# Mutating an antibody Fv against an Archangium restriction endonuclease

Our target is a restriction endonuclease from Archangium: MSRIGRGWGSGGGAVYVDGLSCLVECKHWREPVDFSPIAKFKVRVDRRPPAALGLMFSVKGFTEPALREAYAQPLRNVLLWDGRDVSLAVRGGMRAALGAKWRKAVEEAQVDYELKAEDFP

We start from this antibody Fv, with each chain numbered sequentially: VH: QVQLVQSGAEVKKPGSSVKVSCKVSGGTELPRYLNWVRQAPGQGLEWMGRIDLLPRKTNYAQKFQGRVTITADESTSTAYMELSSLRSEDTAVYYCARAIRNYNLDIWGQGTMVTVSS VL: DIQMTQSPSSLSASVGDRVTITCQASQDIGFEVNWYQHKPGKAPNLLISDASNLQTGVPSRFSGSGSGTHFTFTISSLQPEDIATYYCQHGGKKDRLTFGQGTKLEIK

Predicted complex (target, then binder):
Amino acid sequence: MSRIGRGWGSGGGAVYVDGLSCLVECKHWREPVDFSPIAKFKVRVDRRPPAALGLMFSVKGFTEPALREAYAQPLRNVLLWDGRDVSLAVRGGMRAALGAKWRKAVEEAQVDYELKAEDFP
Amino acid sequence: QVQLVQSGAEVKKPGSSVKVSCKVSGGTELPRYLNWVRQAPGQGLEWMGRIDLLPRKTNYAQKFQGRVTITADESTSTAYMELSSLRSEDTAVYYCARAIRNYNLDIWGQGTMVTVSS
Amino acid sequence: DIQMTQSPSSLSASVGDRVTITCQASQDIGFEVNWYQHKPGKAPNLLISDASNLQTGVPSRFSGSGSGTHFTFTISSLQPEDIATYYCQHGGKKDRLTFGQGTKLEIK
């Protein structure tokens, strides 16, 4: 059983998913998340031992500068989720969703991999 | 408004290569996802490949693997598609297109006619 | 790769008719289908994303529906300017895109 904190409007917390320590930040803003919140969140993730995984959820997604900032970082331990990703994860299960997102981050350096129907059994 | 402006029509000999450009106007940056799609006379739309600029990665349709190269020059806001070992079957209109998520082709260039004839 | 099979390959209809085009995916793709209009001499135009989301500026006579493997594109009242070839497209399996073979629509 995993413990997954669901996002509130804006907020977050720490949870465990299959033993993986995750720091969660949820943005339910009217606009896409810009680069500054991502940079600040990454600092918080990087300060947690053992090495933690950051999950940032934004219903409206992320700006181009935000994505460039996320990819500019050498350690890609923050995964980015938009509203479409959330909808798929709610239907198909967060465990499968996180597995697909993390696999793409590790194998293909994609921190904002777009979930697809094929990612769920 | 972002617009994609492509290079002009070309006539090529079999066995040669063609490099079609796609320049962004109305903005300062290339879109994250740029795709190349062609249409031969009397045929349907055929996806050739794409470039993702974050991280920099290309994917090609299996049919074109080994013959197509998609590149981008962010300093000039221009993407390129090069198709080598041209054959008469490669006569087509070649389009570049922006994708919002990696599959919605919402903005298209005007197309570039490439004619391959001996 | 996903194969997208459109039906019919061509059709002829009168102004005002309801027109229906279908697209069959080779496996379950959820709602991951887009529809394009392609008129001779112009670039293709995205009409519908994610099976049913009408793009900005697209007339309301256009609609789409479906999920899984079977998808439908409908023009509720055909207009003369709707002469075009229509394509369904799946995007994203292994980061590769696939178009259906197209449906050529003619006006009687």

Every structure and every binding outcome we discuss is a computational prediction, not a measurement.

## Heavy-chain Leu54Ile + light-chain Glu32Pro

In the presence of Leu54Ile + Glu32Pro, predicted binding appears greatly diminished, so the starting design remains the current lead. Heavy-chain Ile54 rests against target Leu67, Arg68 and Tyr71, just as leucine does. Light-chain Pro32, however, gives up glutamate's salt bridge to target Arg84, its packing against Lys116 and Ala117, and its hydrogen bond to the Ala117 backbone. The whole pose shifts too. Proline is the likelier cause, though the pairing leaves that open.

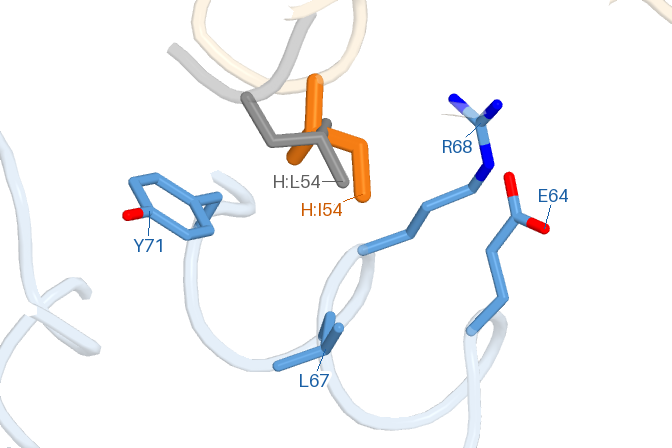
Heavy-chain Leu54Ile, with the old side chain in gray, the new one in orange, and target Glu64, Leu67, Arg68 and Tyr71 in blue. Here and below, any dashes link polar atoms that lie close in one sampled model; the description keeps to bonds found in a majority of the models.

## Heavy-chain Tyr33Arg

The binder with Tyr33Arg is predicted to outbind the current lead, and takes its place. Tyrosine at this CDR-H1 position has no stable partner, whereas arginine forms a salt bridge with target Glu114. Putting an idle position to work apparently outweighs a new close approach between two positive charges, heavy-chain Lys57 and target Lys104.

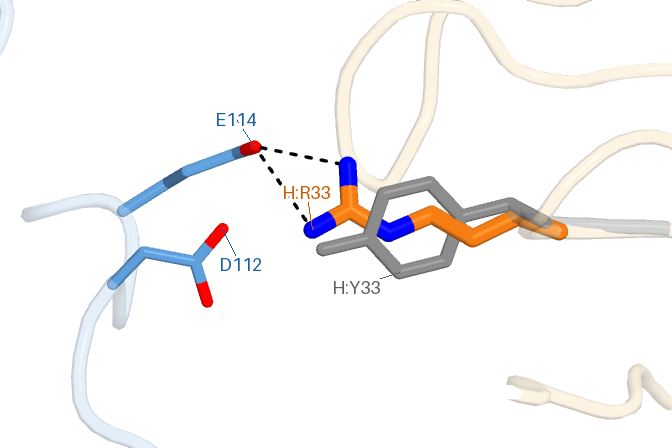
Heavy-chain Tyr33Arg beside target Asp112 and Glu114.

## Light-chain Lys93Arg

Honestly, the Lys93Arg mutant looks like a wash in the predictions, and we keep lysine. This CDR-L3 residue goes from grazing target Glu118 to packing against it and forming a salt bridge. The added contact brings no clear gain, and the structure doesn't tell us why.

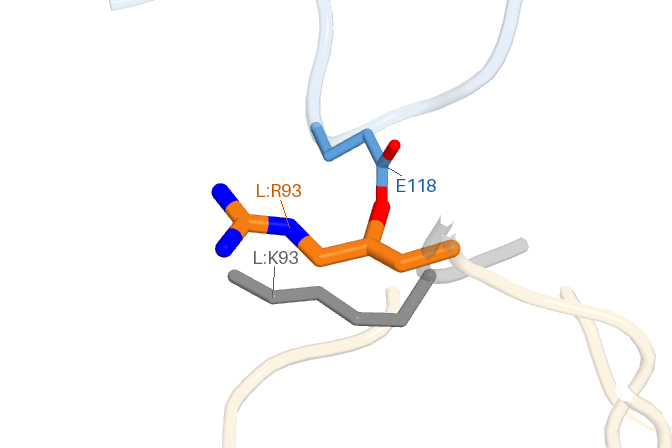
Light-chain Lys93Arg beside target Glu118.

## Light-chain Asp50Leu + Gly92Leu

With Asp50Leu + Gly92Leu applied, binding is expected to fall sharply, so we take neither. In CDR-L2, Leu50 can lie against target Arg84 but cannot replace aspartate's salt bridge to it. In CDR-L3, Leu92 loses glycine's backbone hydrogen bond to target Lys116, and light-chain Glu32 stops packing against that lysine. Either mutation could be responsible, and gains elsewhere, including a salt bridge from heavy-chain Arg33 to target Asp112, don't compensate.

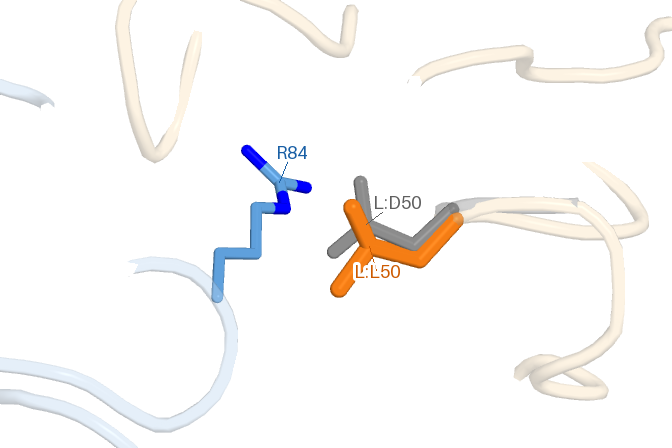
Light-chain Asp50Leu beside target Arg84, with the old binder laid onto the new pose.

## Heavy-chain Pro55Met + Arg101Asp

In the presence of Pro55Met + Arg101Asp, modelled binding appears diminished, and the current lead stands. Arg101, in CDR-H3, forms salt bridges with an acidic cluster on the target: Asp82, Asp85 and Glu114. Aspartate forfeits these and sets a negative charge next to Glu114, which plausibly explains the decline. The CDR-H2 change looks milder, since Met55 keeps proline's contacts with target Tyr71 and Gln110 while losing Ala109.

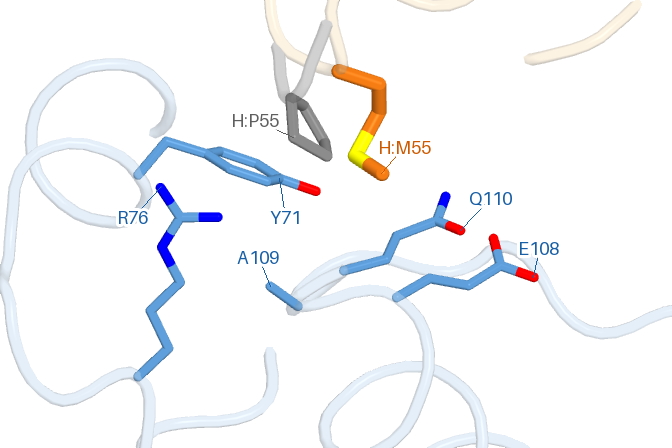
Heavy-chain Pro55Met with target residues including Tyr71, Ala109 and Gln110.

## Light-chain Ile29Thr + Glu32Tyr

The binder with Ile29Thr + Glu32Tyr is predicted to underperform the current lead by a wide margin, and we set it aside. Both positions are in CDR-L1. Ile29 only brushes target Ala117, so little contact is lost with threonine. Tyr32 stays against target Lys116 and hydrogen-bonds to the Leu115 backbone, but surrenders glutamate's Arg84 salt bridge and its hold on Ala117. That may be a poor trade, or tyrosine may fit awkwardly here.

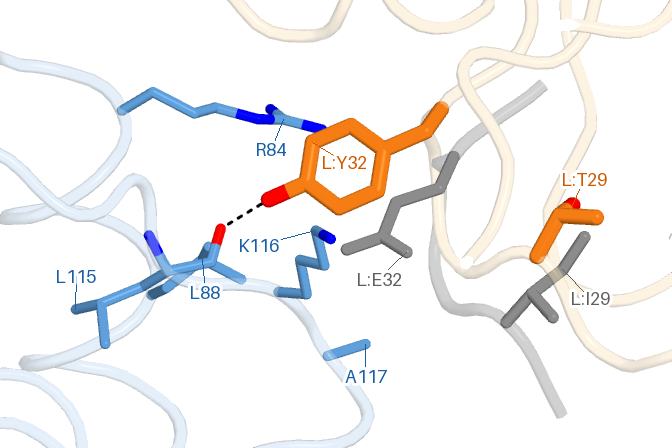
Light-chain Ile29Thr + Glu32Tyr with target Arg84, Leu88, Leu115, Lys116 and Ala117.

## Heavy-chain Arg101Ser + light-chain Asp50Ile

Honestly, the Arg101Ser + Asp50Ile mutant looks like a big step backward in predicted binding, so the current lead stays. Heavy-chain Ser101 is short and neutral, and keeps only a faint contact with Glu114 in the target's acidic cluster. Light-chain Ile50 touches target Arg84 without pairing with its charge. Removing salt bridges from both chains at once probably accounts for the size of the drop.

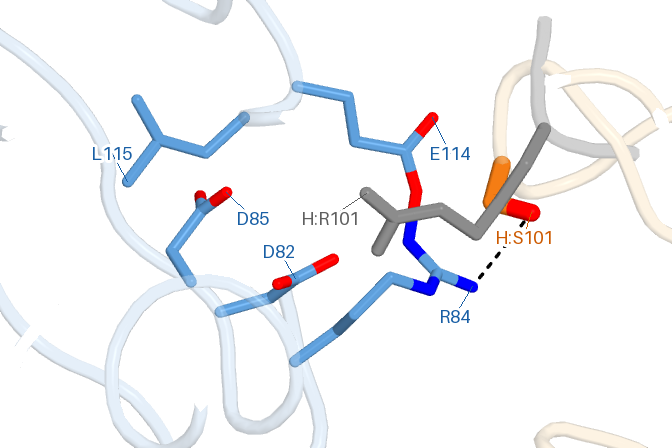
Heavy-chain Arg101Ser with target residues including Asp82, Arg84, Asp85 and Glu114.

## Heavy-chain Tyr103Asp + light-chain Lys94Asn

With Tyr103Asp + Lys94Asn applied, computed binding is roughly maintained, and the current lead is unchanged. In CDR-H3, Tyr103 hydrogen-bonds to target Arg84, while the aspartate hardly reaches it in this model. In CDR-L3, Asn94 loses lysine's glancing contact with target Glu118. Neither original contact seems essential.

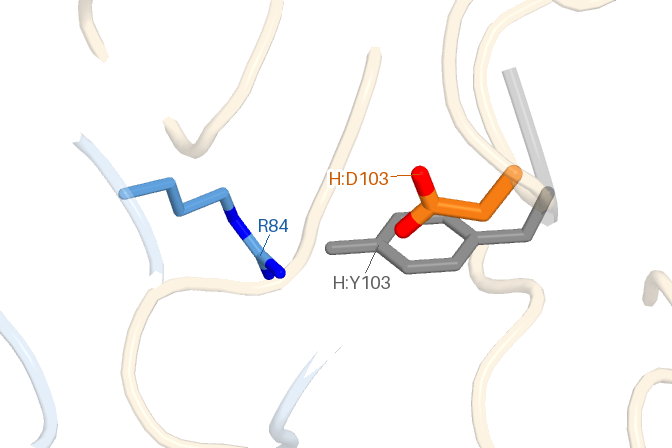
Heavy-chain Tyr103Asp beside target Arg84.

## Heavy-chain Arg32Gly + Arg101Leu

In the presence of Arg32Gly + Arg101Leu, predicted binding appears weaker, so both arginines stay. Gly32, in CDR-H1, exchanges a salt bridge with target Asp112 for a backbone hydrogen bond to Glu64. Leu101 nestles against target Gly61 and Asp82 but offers the acidic cluster no charge. Meanwhile, heavy-chain Arg33 switches from target Glu114 to Asp112, and heavy-chain Asn102 loses its backbone bond to Glu114. It seems one arginine cannot cover this acidic surface alone.

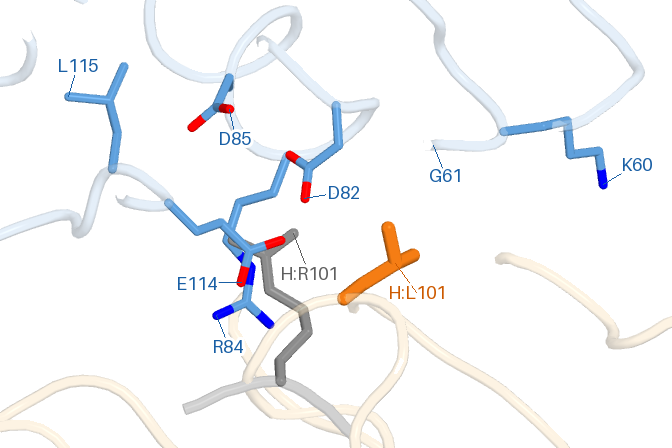
Heavy-chain Arg101Leu with target residues including Gly61, Asp82, Asp85 and Glu114.

## Heavy-chain Leu54Asp

The binder with Leu54Asp underperforms the current lead in the predictions, and we drop it. Aspartate finds a salt bridge with target Arg76 but abandons leucine's packing against Arg68 and Tyr71. The effects spread: heavy-chain Pro55 comes off target Tyr71, and heavy-chain Arg32 and Arg33 lose their bridges to target Asp112 and Glu114. We can infer that a hydrophobic residue here helps seat both CDR-H2 and the neighboring CDR-H1.

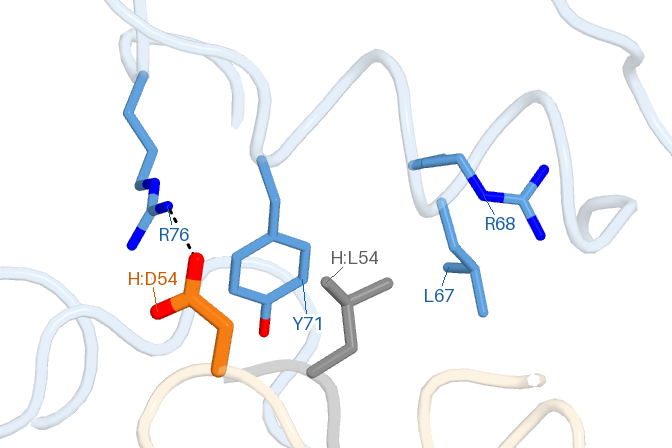
Heavy-chain Leu54Asp with target Leu67, Arg68, Tyr71 and Arg76.

## Heavy-chain Glu29Trp + light-chain Gly92Arg

The Glu29Trp + Gly92Arg mutant, frankly, looks like a step backward in modelled binding, and isn't carried forward. Heavy-chain Trp29 lies against target Pro65 and Arg68, at the cost of the Arg68 salt bridge. Light-chain Arg92 trades glycine's backbone bond to target Lys116 for hydrogen bonds to the Glu114 and Leu115 backbones, but brings its positive charge close to Arg84. Heavy-chain Lys57 also loses its bridge to target Glu108. Poorer charge matching may outweigh the added packing.

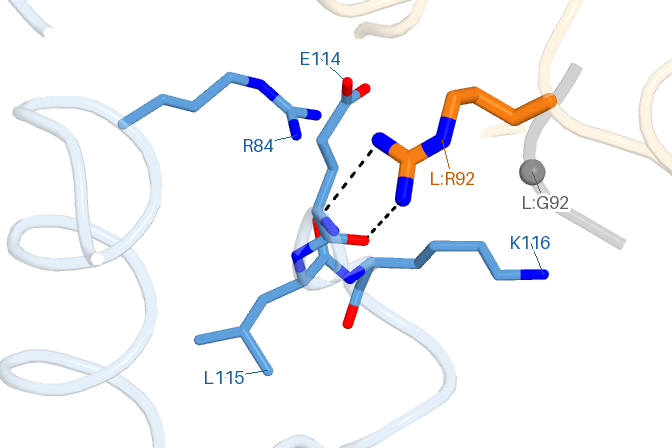
Light-chain Gly92Arg with target Arg84, Glu114, Leu115 and Lys116.

## Heavy-chain Tyr103Phe + light-chain Asp95Asn

With Tyr103Phe + Asp95Asn applied, binding is expected to hold about steady, and we stay with the current lead. Lacking the hydroxyl, heavy-chain Phe103 loses the hydrogen bond to target Arg84, which again seems dispensable. In CDR-L3, Asn95 replaces a salt bridge to target Lys116 with a hydrogen bond, perhaps an adequate substitute.

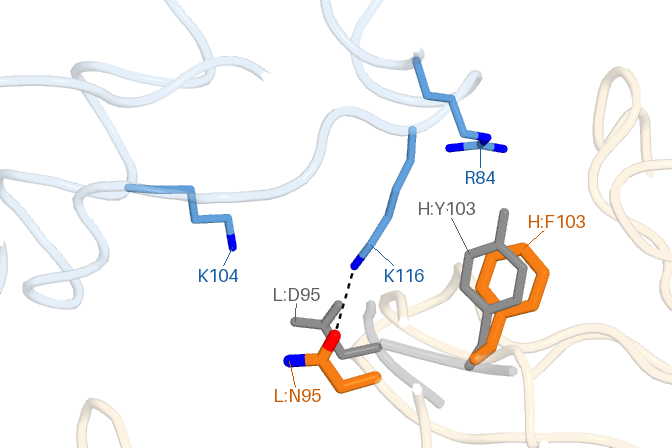
Heavy-chain Tyr103Phe + light-chain Asp95Asn with target Arg84, Lys104 and Lys116.

## Light-chain Glu32Leu + Lys93Tyr

In the presence of Glu32Leu + Lys93Tyr, predicted binding appears enhanced, and this variant becomes the current lead. Leu32 gives up the salt bridge to target Arg84 and the bond to Ala117, and settles among Arg84, Leu88 and Lys116. Arginine and lysine have long hydrocarbon stems, so together with Leu88 they can offer a hydrophobic surface.

Tyr93 packs against target Glu118, which lysine only skims. Nearby, light-chain Asp28 gains a salt bridge to target Arg91, and light-chain Phe31 meets target Ser87. Better packing is a reasonable explanation, but we can't divide the credit between the mutations.

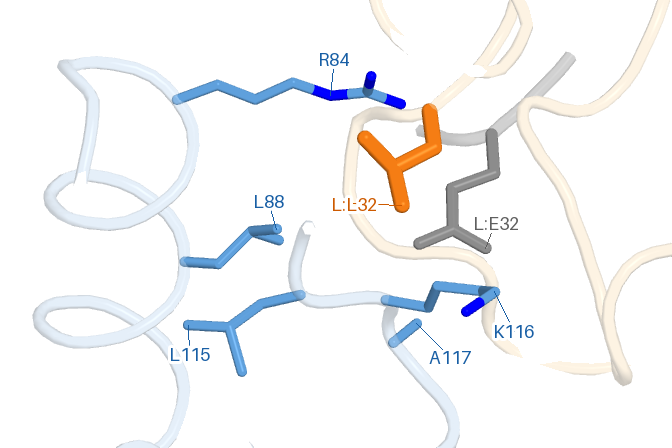
Light-chain Glu32Leu with target Arg84, Leu88, Leu115, Lys116 and Ala117.

## Heavy-chain Pro55Val + Tyr103Asp

The binder with Pro55Val + Tyr103Asp is computed to outbind the current lead, so we carry both mutations forward. Val55 touches target Tyr71 and Gln110, as proline does. Position 103 moves from packing against target Lys116 to a salt bridge with Arg84.

Remember that the same aspartate hardly reaches Arg84 in the earlier variant, where light-chain Glu32 is still present. Removing that glutamate may have freed the arginine for a new partner, although valine could also contribute to the gain.

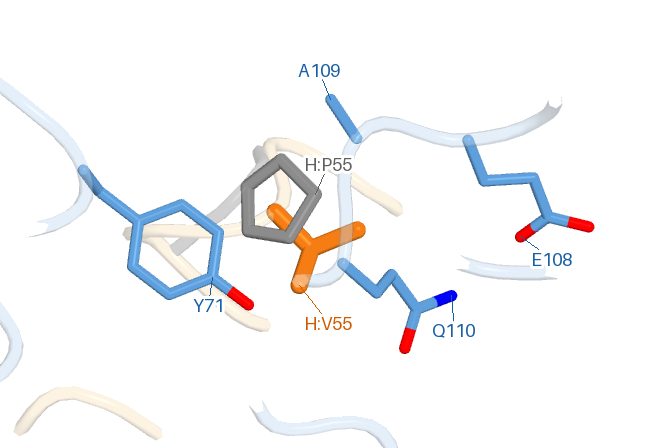
Heavy-chain Pro55Val with target Tyr71, Glu108, Ala109 and Gln110.

## Heavy-chain Pro31Ala + light-chain Leu32Tyr

Honestly, the Pro31Ala + Leu32Tyr mutant looks like a major setback in the predictions, and we keep neither mutation. Heavy-chain position 31 makes little contact either way. Light-chain Tyr32 retains leucine's packing partners and again hydrogen-bonds to the target Leu115 backbone. But light-chain Phe31 leaves target Ser87, and light-chain Lys94 loses a backbone bond to target Glu118. These modest changes don't fully explain such a drop, though both variants with this tyrosine fare badly.

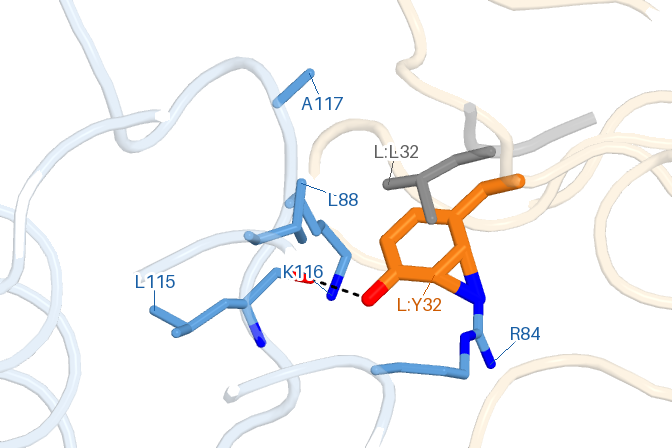
Light-chain Leu32Tyr with target Arg84, Leu88, Leu115, Lys116 and Ala117.

## Heavy-chain Leu54Phe + light-chain Leu32Phe

With Leu54Phe + Leu32Phe applied, predicted binding is essentially maintained, and the leucines stay. Heavy-chain Phe54 keeps target Leu67, Arg68 and Tyr71 and adds Glu64. Light-chain Phe32 keeps target Arg84, Leu88 and Lys116. So both sites seem to accept a ring, which suggests that any trouble with light-chain Tyr32 comes from its hydroxyl more than its bulk.

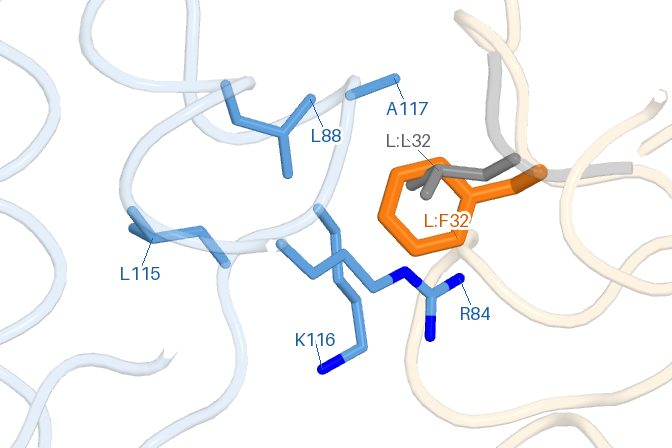
Light-chain Leu32Phe with target Arg84, Leu88, Leu115, Lys116 and Ala117.

## Heavy-chain Asn102Ser

In the presence of Asn102Ser, modelled binding appears about the same, so we retain asparagine. Serine preserves this CDR-H3 position's hydrogen bonds to target Glu114 and adds one to Lys116. Light-chain Asp95 loses its salt bridge to that same lysine, so the changes may cancel.

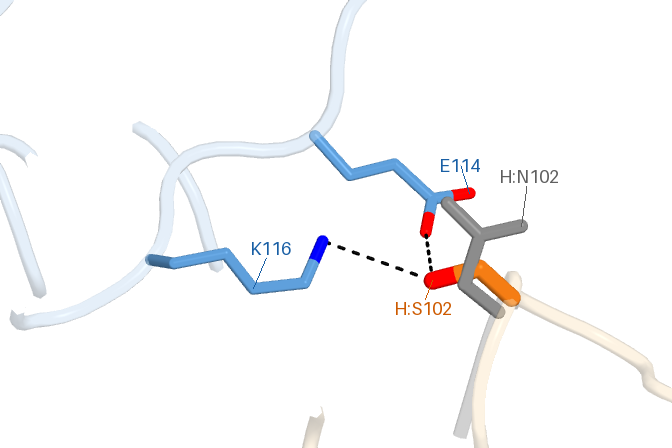
Heavy-chain Asn102Ser beside target Glu114 and Lys116.

## Heavy-chain Tyr33Arg + Pro55Val + Tyr103Asp with light-chain Glu32Leu + Lys93Tyr

These mutations make up our best design. It is predicted to bind far better than the starting antibody, and its interface is modelled with confidence.

Here is its sequence: VH: QVQLVQSGAEVKKPGSSVKVSCKVSGGTELPRRLNWVRQAPGQGLEWMGRIDLLVRKTNYAQKFQGRVTITADESTSTAYMELSSLRSEDTAVYYCARAIRNDNLDIWGQGTMVTVSS VL: DIQMTQSPSSLSASVGDRVTITCQASQDIGFLVNWYQHKPGKAPNLLISDASNLQTGVPSRFSGSGSGTHFTFTISSLQPEDIATYYCQHGGYKDRLTFGQGTKLEIK

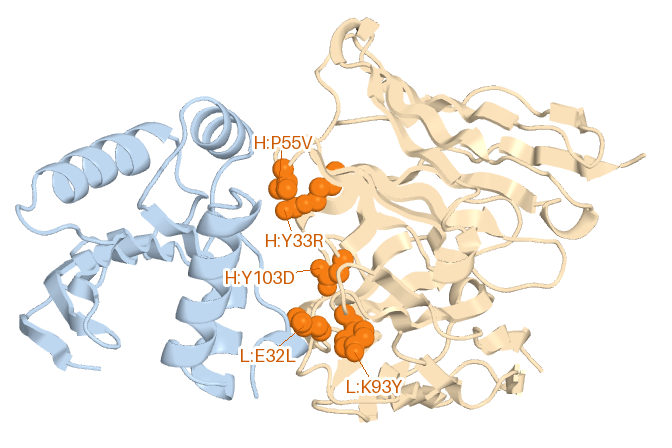
The final complex, with the target in pale blue, the binder in pale orange, and side chains that differ from the start as orange spheres.

So what does this target want? Many of our mutations come in pairs, so the answers are inferences. First, the predictions favor arginines facing its acidic residues: heavy-chain Arg101 at target Asp82 and Asp85, heavy-chain Arg32 at Asp112, and heavy-chain Arg33 at Glu114, the only gain traced to a single mutation. They also favor acids facing its arginines, with light-chain Asp50 and heavy-chain Asp103 at target Arg84, and heavy-chain Glu29 at target Arg68.

Second, they favor hydrophobic side chains, leucine or phenylalanine, at two sites: heavy-chain 54 against target Leu67, Arg68 and Tyr71, and light-chain 32 against target Arg84, Leu88 and Lys116. Heavy-chain Val55 and light-chain Phe31 and Tyr93 extend the packing, while heavy-chain 102 and light-chain 95 tolerate the small polar replacements tried.

Finally, the predictions argue against aspartate at heavy-chain 54, proline or tyrosine at light-chain 32, bulky replacements for light-chain Gly92, and giving up the charges of heavy-chain Arg101 or light-chain Asp50. They don't reward every new salt bridge, so judge each new contact together with what it displaces.